# Mutating an antibody Fv against a Bacillota integrase DNA-binding domain-containing protein

Target sequence: MISKRRDDKCRVLQQGEWQEPSGRYRYKYTDSLGKRKILYSWRLKEADKMPEGKRADLSLREKERKVQSLQMQGITGSNI

Starting antibody Fv: VH: QVQLVQSGAEVKKPGASVKVSCKASGYSITDGWMSWVRQAPGQGLEWMGVIYHENVADYAQKLQGRVTMTTDTSTSTAYMELRSLRSDDTAVYYCARRDYSMSQVWGQGTTVTVSS VL: DIQMTQSPSSLSASVGDRVTITCRASEDIEEHLSWYQQKPGKAPKLLIYAAAILQTGVPSRFSGSGSGTDFTLTISSLQPEDFATYYCQQLDSDRTFGQGTKLEIK

Folding the sequences together gives this model.
Amino acid sequence: MISKRRDDKCRVLQQGEWQEPSGRYRYKYTDSLGKRKILYSWRLKEADKMPEGKRADLSLREKERKVQSLQMQGITGSNI
Amino acid sequence: QVQLVQSGAEVKKPGASVKVSCKASGYSITDGWMSWVRQAPGQGLEWMGVIYHENVADYAQKLQGRVTMTTDTSTSTAYMELRSLRSDDTAVYYCARRDYSMSQVWGQGTTVTVSS
Amino acid sequence: DIQMTQSPSSLSASVGDRVTITCRASEDIEEHLSWYQQKPGKAPKLLIYAAAILQTGVPSRFSGSGSGTDFTLTISSLQPEDFATYYCQQLDSDRTFGQGTKLEIK
Repeated sequence: MISKRRDDKCRVLQQGEWQEPSGRYRYKYTDSLGKRKILYSWRLKEADKMPEGKRADLSLREKERKVQSLQMQGITGSNI
Repeated sequence: QVQLVQSGAEVKKPGASVKVSCKASGYSITDGWMSWVRQAPGQGLEWMGVIYHENVADYAQKLQGRVTMTTDTSTSTAYMELRSLRSDDTAVYYCARRDYSMSQVWGQGTTVTVSS
Repeated sequence: DIQMTQSPSSLSASVGDRVTITCRASEDIEEHLSWYQQKPGKAPKLLIYAAAILQTGVPSRFSGSGSGTDFTLTISSLQPEDFATYYCQQLDSDRTFGQGTKLEIK
């Protein structure tokens, strides 16, 4: 009954990811301080093209990786 | 229950524009995404683009600059306008809708004939 | 953009036959491929999405397989109503269709 959530290209969306009716992707997560955060991008993956008229930006999944990397640096104590 | 009804056939001259409508019933136009696909006589299918809510569109590169896709939420109608028509734009034009359940519905098609 | 090449362009087969139609993408599209059936004078009908997922209401004799660049649509036991043209469509970039495969019943 309940299937995996997919975007308009029938690609599987990971936990926290959603494609808005405008076609824009978002990613909701909780940071290390317990605060809810949202990332946005017009592209899901790095290989996706930007919609016409939209300013170039990282894909959603590139932004997710950057957030995960920064949290690992802060969590692992690279500055501690 | 879910239906897409397209506007009627059109005959146009080269250089003119055509605007095809696609009226949705049985669902909100914001619950999915509308694509436009055309098929020239005796030929295969050609994807033209997709129109999202708030008039965000992604057009086939071949048609970039000649096509505009829009939606009117108040009438549950999507539009595709193709400008600077050429004889090779003669085709049946379809709208098709996909929702979050991956279900898909097609309009009946609109024949556009471009001849001098 | 991504070119999709279907094989064969046409084929004839008998009721009860197993039919295989292939589609090749010019670059890796993972499983982002749909299969459509179209009968003369009618809009296309979605059969399969995500390479292998059968659309609701499509008979189980239809199946899809493949990933990357090579994809196959199979009809396990051909029925008279399967006479149609079949198209693949990639959904990665410009969502291009293959050129179609016309299936005729002998």

Every structure and binding outcome here is a computed prediction, and none comes from a measurement.

## Variant 1

Is H:Trp33 to Leu a gain-of-affinity mutation? (H: and L: mark the antibody's heavy and light chains, each numbered sequentially; unprefixed residues are the target's.)

Prediction: No, it reduces affinity sharply. H:Trp33, in CDR-H1, rests against Asp7, Asp8 and Gln19. With leucine there, the antibody has no reliable placement on the target, probably because the smaller side chain cannot fill the space of the broad indole ring. Tryptophan stays.

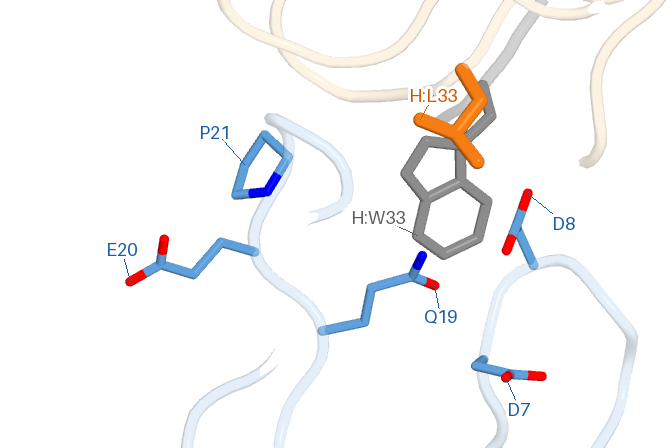
H:Trp33 to Leu, overlaid on the earlier pose near Asp7, Asp8 and Gln19, with the old side chain gray, the new one orange and target residues blue. The close-ups each come from a single predicted structure, whose polar contacts are dashed; the description keeps to bonds found in a majority of the models.

## Variant 2

State how H:Glu54 to Gly alters the interaction between the antibody and the target.

Prediction: The interaction is enhanced. This CDR-H2 glutamate only brushes Ser22, and glycine makes no lasting contact, so the contacts do not explain the gain. Glycine may let the loop bend more comfortably. The mutation is carried forward.

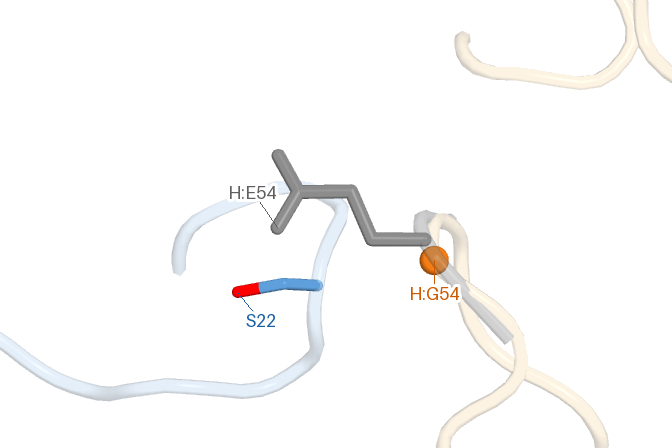
H:Glu54 to Gly beside Ser22.

## Variant 3

Is it true that H:Tyr59 to Glu together with L:Glu30 to His would leave binding unaffected?

Prediction: No, binding would drop steeply. H:Tyr59 in CDR-H2 grazes Lys49 and Glu52, while L:Glu30 in CDR-L1 forms a salt bridge with Lys45. The variant settles into no dependable pose. One mutation may bring like charges together at Glu52, and the other removes the acid that pairs with Lys45. Either could be responsible, and neither is kept.

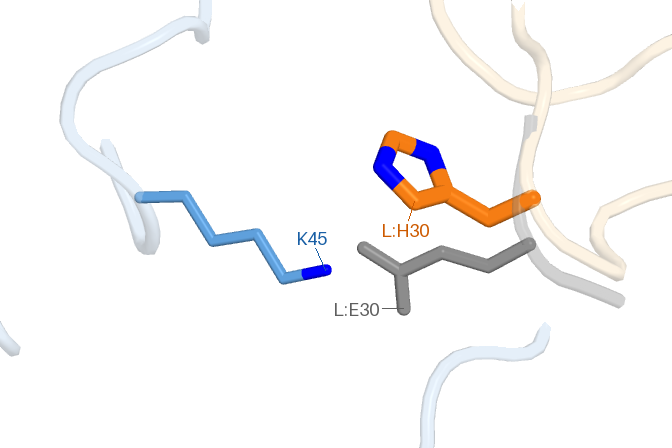
L:Glu30 to His beside Lys45.

## Variant 4

Would you expect L:His32 to Val to loosen the antibody's hold on the target?

Prediction: No, it tightens it. Both side chains at this CDR-L1 position lie against Arg11. Elsewhere, H:Arg98 gains a hydrogen bond to the Asp8 backbone and L:Leu91 leaves Cys10. A compact, uncharged residue may fit more easily beside the arginine and let neighboring loops resettle. Valine joins the best design so far.

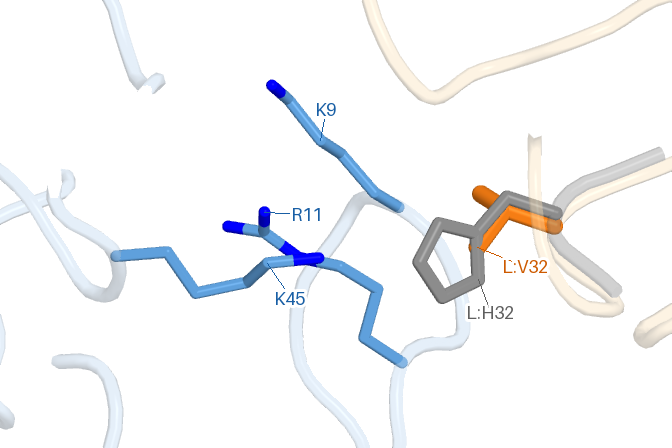
L:His32 to Val with Lys9, Arg11 and Lys45.

## Variant 5

Does H:Met102 to Gln bring about stronger binding than that of the best design so far?

Prediction: No, binding weakens greatly. Glutamine touches Arg6 and Cys10 just as the CDR-H3 methionine does, but H:Val56 loses its contact with Pro51 and H:Arg98 its packing against Asp8. The two side chains are similar in length, so the likely cost is a polar amide in a spot that suits nonpolar atoms. Methionine stays.

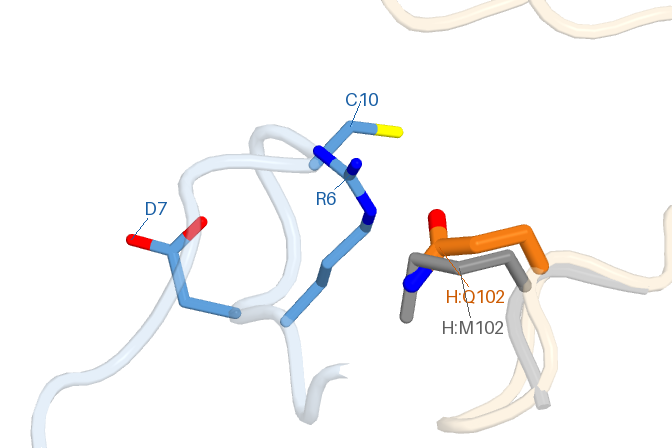
H:Met102 to Gln with Arg6, Asp7 and Cys10.

## Variant 6

Do H:Ala57 to Thr and H:Tyr100 to Trp together give a gain of affinity?

Prediction: No, they reduce affinity. In CDR-H2, threonine skims Pro51 and Glu52 as alanine does. In CDR-H3, H:Tyr100 lies on Trp18 and hydrogen-bonds to the Gln19 backbone, whereas tryptophan covers Asp7, Gln19 and Pro21 and hydrogen-bonds to Gln19.

Meanwhile, H:Trp33 loses Asp7 and Gln19, and H:Arg98 loses its bond to the Asp8 backbone. The branched threonine may crowd its loop, or the new ring may displace its neighbors; this pair cannot tell us which. Both are set aside.

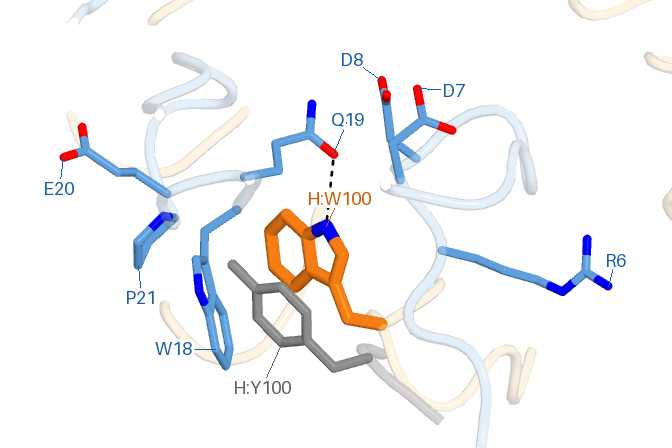
H:Tyr100 to Trp with Asp7, Trp18, Gln19 and Pro21.

## Variant 7

State how H:Tyr52 to Phe combined with H:Asp58 to Leu alters the interaction.

Prediction: The interaction is enhanced, although two polar contacts of CDR-H2 disappear. Phenylalanine gives up tyrosine's hydrogen bond to Asp8 but still lies against Asp8, Ser22 and Gly23. Leucine replaces a salt bridge to Lys49 with packing on Lys49 and Pro51, whose hydrocarbon portions plausibly suit it.

H:Tyr100 also takes over Asp7 and Gln19 from H:Trp33 and bonds to the Glu20 backbone, while the bond from H:Arg98 to the Asp8 backbone is lost. This variant alone cannot apportion the gain, and both mutations are carried forward.

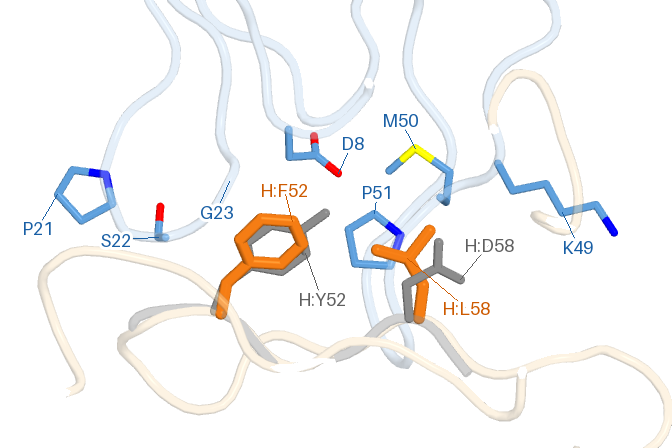
H:Tyr52 to Phe and H:Asp58 to Leu with Asp8, Ser22, Gly23, Lys49 and Pro51.

## Variant 8

Is it true that H:Trp33 to Arg plus H:Val56 to Tyr would leave binding unaffected?

Prediction: No, binding would fall a long way. Beforehand, H:Trp33 sits against Asp8 and H:Val56 in CDR-H2 against Trp42 and Pro51. Afterward, no trustworthy pose emerges. Arginine may be a poor stand-in for the rigid indole, and tyrosine may be too large for valine's niche. Neither is kept.

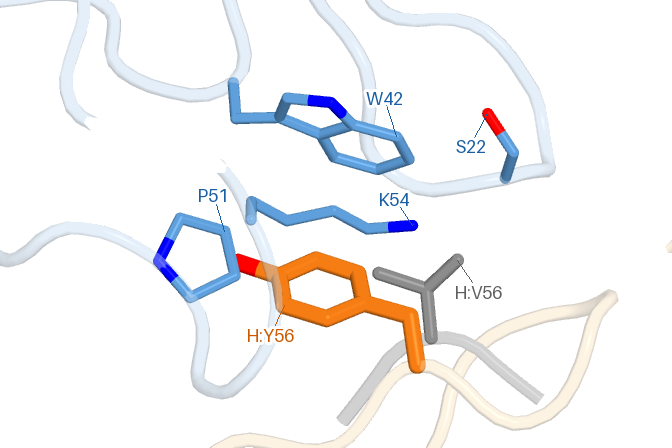
H:Val56 to Tyr with Ser22, Trp42, Pro51 and Lys54.

## Variant 9

Would you expect H:Trp33 to Phe with H:Phe52 to Tyr to loosen the hold?

Prediction: Yes, it loosens. Phenylalanine at H:33 still touches Asp8, and tyrosine at H:52 regains its hydrogen bond to Asp8 while keeping its packing. H:Arg98 adds a contact with Cys10 and H:Tyr100 one with Asp8, and L:Asp92 is no longer near the like charge of Asp48. These changes look harmless or helpful and do not account for the loss, though the smaller ring at H:33 is a suspect. The pair is dropped.

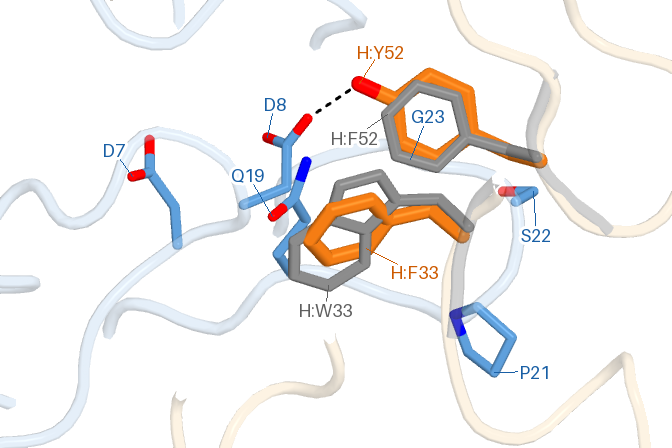
H:Trp33 to Phe and H:Phe52 to Tyr with Asp8, Gln19, Ser22 and Gly23.

## Variant 10

Does H:Ala57 to Leu bring about stronger binding?

Prediction: No, binding weakens drastically. In the best design so far, H:Ala57 makes a backbone-to-backbone hydrogen bond with Glu52. The leucine variant cannot be placed with confidence. Such a bond needs the main chains close together, and a larger side chain probably obstructs that approach. Threonine may have done the same, more mildly, in variant 6. Alanine stays.

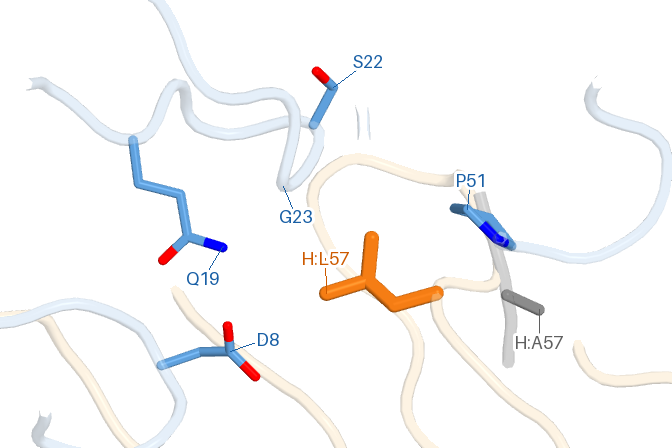
H:Ala57 to Leu, overlaid on the earlier pose near Asp8, Ser22, Gly23 and Pro51.

## Variant 11

Is H:Phe52 to Tyr, on its own, a gain-of-affinity mutation?

Prediction: No, affinity is about unchanged. The ring keeps Asp8, Ser22 and Gly23, and the hydroxyl bonds to Asp8. Contacts with Asp7, Gln19 and the Glu20 backbone pass from H:Tyr100 to H:Trp33. The added hydrogen bond may only repay the cost of shedding water.

With the hydroxyl making so little difference, H:Leu58 is the likely source of the gain in variant 7, and H:Phe33 of the loss in variant 9. H:Phe52 is retained.

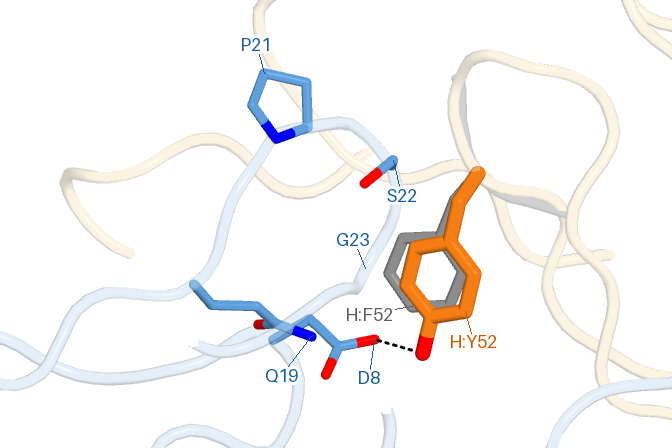
H:Phe52 to Tyr with Asp8, Ser22 and Gly23.

## Variant 12

State how H:Trp33 to Arg alone alters the interaction.

Prediction: The interaction is diminished. Arginine keeps the packing on Asp8 and adds a hydrogen bond to its backbone, but forms no salt bridge. H:Tyr100 loses Asp7, Gln19 and the Glu20 backbone, suggesting that the indole helps shape the surrounding interface. The loss is milder than in variant 8, so H:Tyr56 probably added harm there. Tryptophan stays.

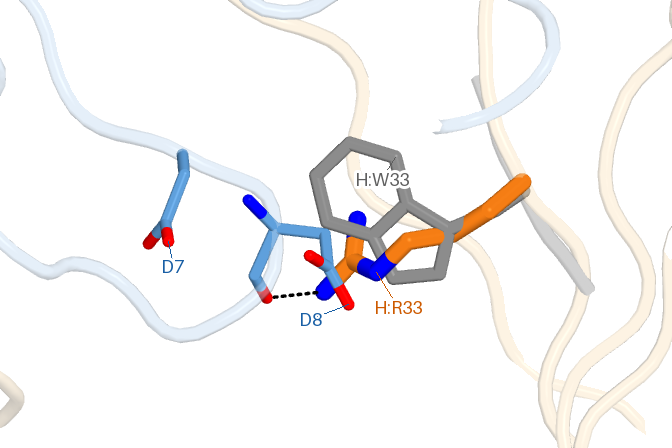
H:Trp33 to Arg beside Asp7 and Asp8.

## Variant 13

Is it true that H:Phe52 to Leu would leave binding unaffected?

Prediction: No, binding would drop severely. Phenylalanine spans Asp8, Ser22 and Gly23, and with leucine no convincing pose remains. Since tyrosine and phenylalanine both serve here, the site seems to need a flat ring that can lie close to the small serine and glycine. Being hydrophobic is apparently not enough, and leucine is rejected.

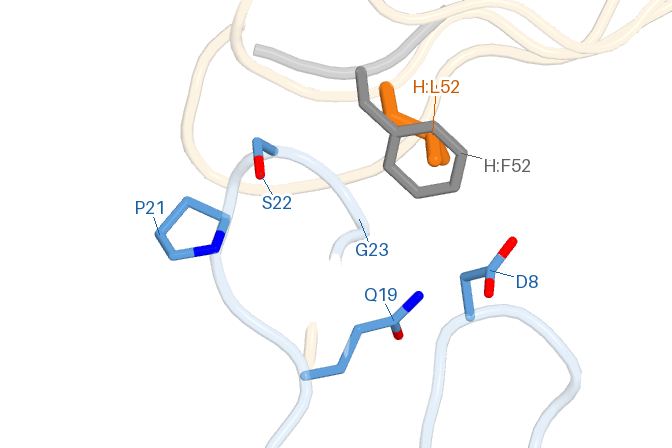
H:Phe52 to Leu with Asp8, Ser22 and Gly23.

## Variant 14

Would you expect H:Met102 to Ile with L:Asp92 to Gln to loosen the hold?

Prediction: No, the hold is essentially unchanged. Methionine rests on Arg6 and Cys10, while isoleucine only just reaches Cys10. In CDR-L3, glutamine preserves the backbone hydrogen bond to Lys9 and removes a negative charge near Asp48. Both mutations may be neutral, or reduced repulsion may offset lost packing. Neither is carried forward.

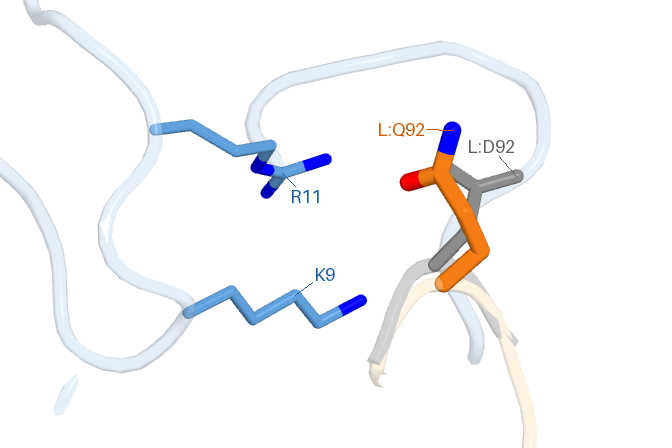
L:Asp92 to Gln beside Lys9 and Arg11.

## Variant 15

Does H:Tyr100 to Trp together with L:Asp92 to Glu bring about stronger binding?

Prediction: Yes, stronger binding results. H:Tyr100 contacts Asp7 and Gln19 and bonds to the Glu20 backbone. Tryptophan spreads over Asp7, Gln19, Glu20 and Pro21 and bonds to Gln19 instead. At L:92, the longer glutamate reaches Lys45 for a salt bridge and keeps the backbone bond to Lys9, though it remains near Asp48.

Either change could supply the gain. H:Trp100 also appeared in variant 6, so the loss there may reflect H:Thr57 or the different background. Both mutations are carried forward.

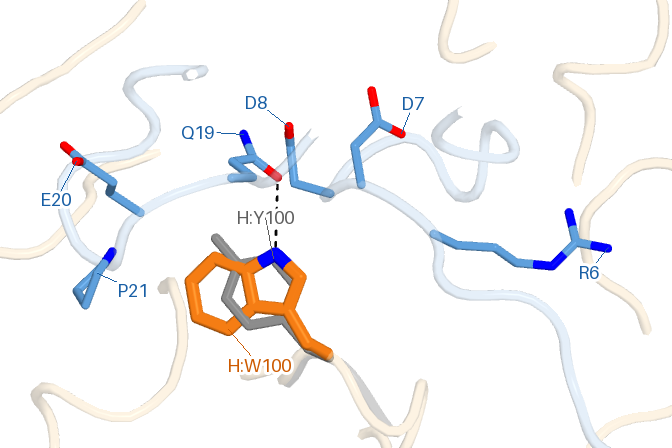
H:Tyr100 to Trp with Asp7, Gln19, Glu20 and Pro21.

## Variant 16

Do H:Tyr59 to Arg and L:Val32 to Glu together give a gain of affinity?

Prediction: No, they reduce affinity. Arginine keeps tyrosine's packing on Glu52 and adds a salt bridge to it, along with backbone hydrogen bonds to Lys49 and Glu52. Glutamate lies against Arg11 as valine does, without forming a salt bridge.

However, the framework residue H:Gln64 loses its hydrogen bond to Glu52, and L:Glu92 loses its bridge to Lys45. The new charges may disturb existing pairings more than they add, though their separate effects are unknown. Both are discarded.

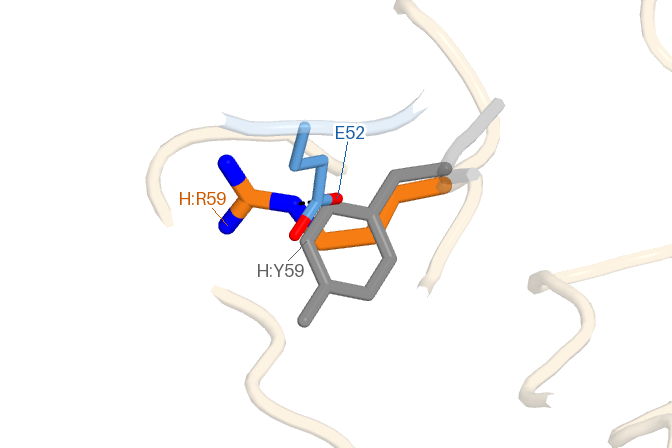
H:Tyr59 to Arg beside Glu52.

## Variant 17

State how L:Val32 to Thr alters the interaction.

Prediction: It leaves the interaction practically unaltered. Threonine has nearly valine's shape and lies against Arg11 in the same way, although L:Leu91 loses a backbone hydrogen bond to Lys9. Compact shape seems to matter more here than strict hydrophobicity. Valine is retained.

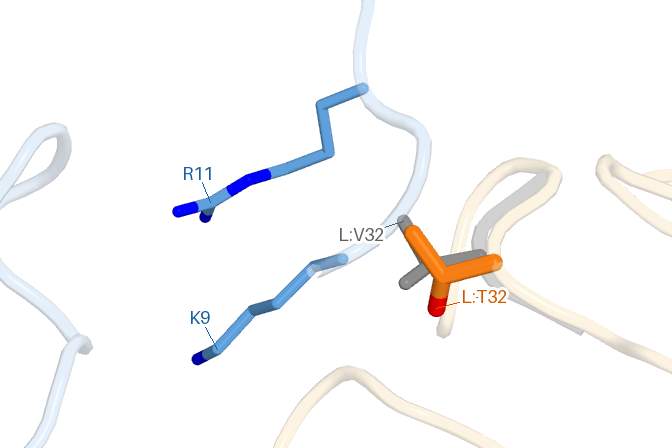
L:Val32 to Thr beside Lys9 and Arg11.

## The resulting design

The best design overall is variant 15, predicted to bind far better than the starting antibody and with a confidently modelled interface. It carries H:Tyr52 to Phe, H:Glu54 to Gly, H:Asp58 to Leu, H:Tyr100 to Trp, L:His32 to Val and L:Asp92 to Glu.

Final sequence: VH: QVQLVQSGAEVKKPGASVKVSCKASGYSITDGWMSWVRQAPGQGLEWMGVIFHGNVALYAQKLQGRVTMTTDTSTSTAYMELRSLRSDDTAVYYCARRDWSMSQVWGQGTTVTVSS VL: DIQMTQSPSSLSASVGDRVTITCRASEDIEEVLSWYQQKPGKAPKLLIYAAAILQTGVPSRFSGSGSGTDFTLTISSLQPEDFATYYCQQLESDRTFGQGTKLEIK

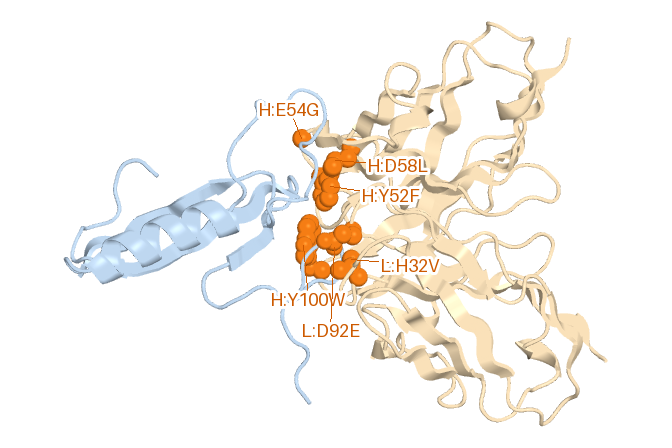
The whole final complex, with the target pale blue, the antibody pale orange and side chains that differ from the start as orange spheres.

## What this target wants from a binder

The predictions favor aromatic rings against Asp7, Asp8 and the stretch from Gln19 to Gly23: tryptophan at H:33, phenylalanine or tyrosine at H:52, and a large ring at H:100, where the best design has tryptophan. Nearby, they favor glycine at H:54.

Around Trp42 and Lys49 to Glu52, they favor nonpolar side chains of fitting size: valine at H:56, leucine at H:58 and alanine at H:57, whose backbone bonds to Glu52. Cys10 appears to suit a nonpolar residue at H:102, and Arg11 a compact valine or threonine at L:32.

The final model also pairs L:Glu30 and L:Glu92 with Lys45, L:Asp94 with Lys49, and L:Arg95 with Asp8, although none of these salt bridges is tested in isolation.

The predictions argue against replacing H:Trp33, removing the ring at H:52, enlarging H:57 and probably H:56, or placing a polar amide at H:102. An added hydrogen bond or salt bridge does not guarantee better predicted binding, especially when neighboring contacts are lost along the way.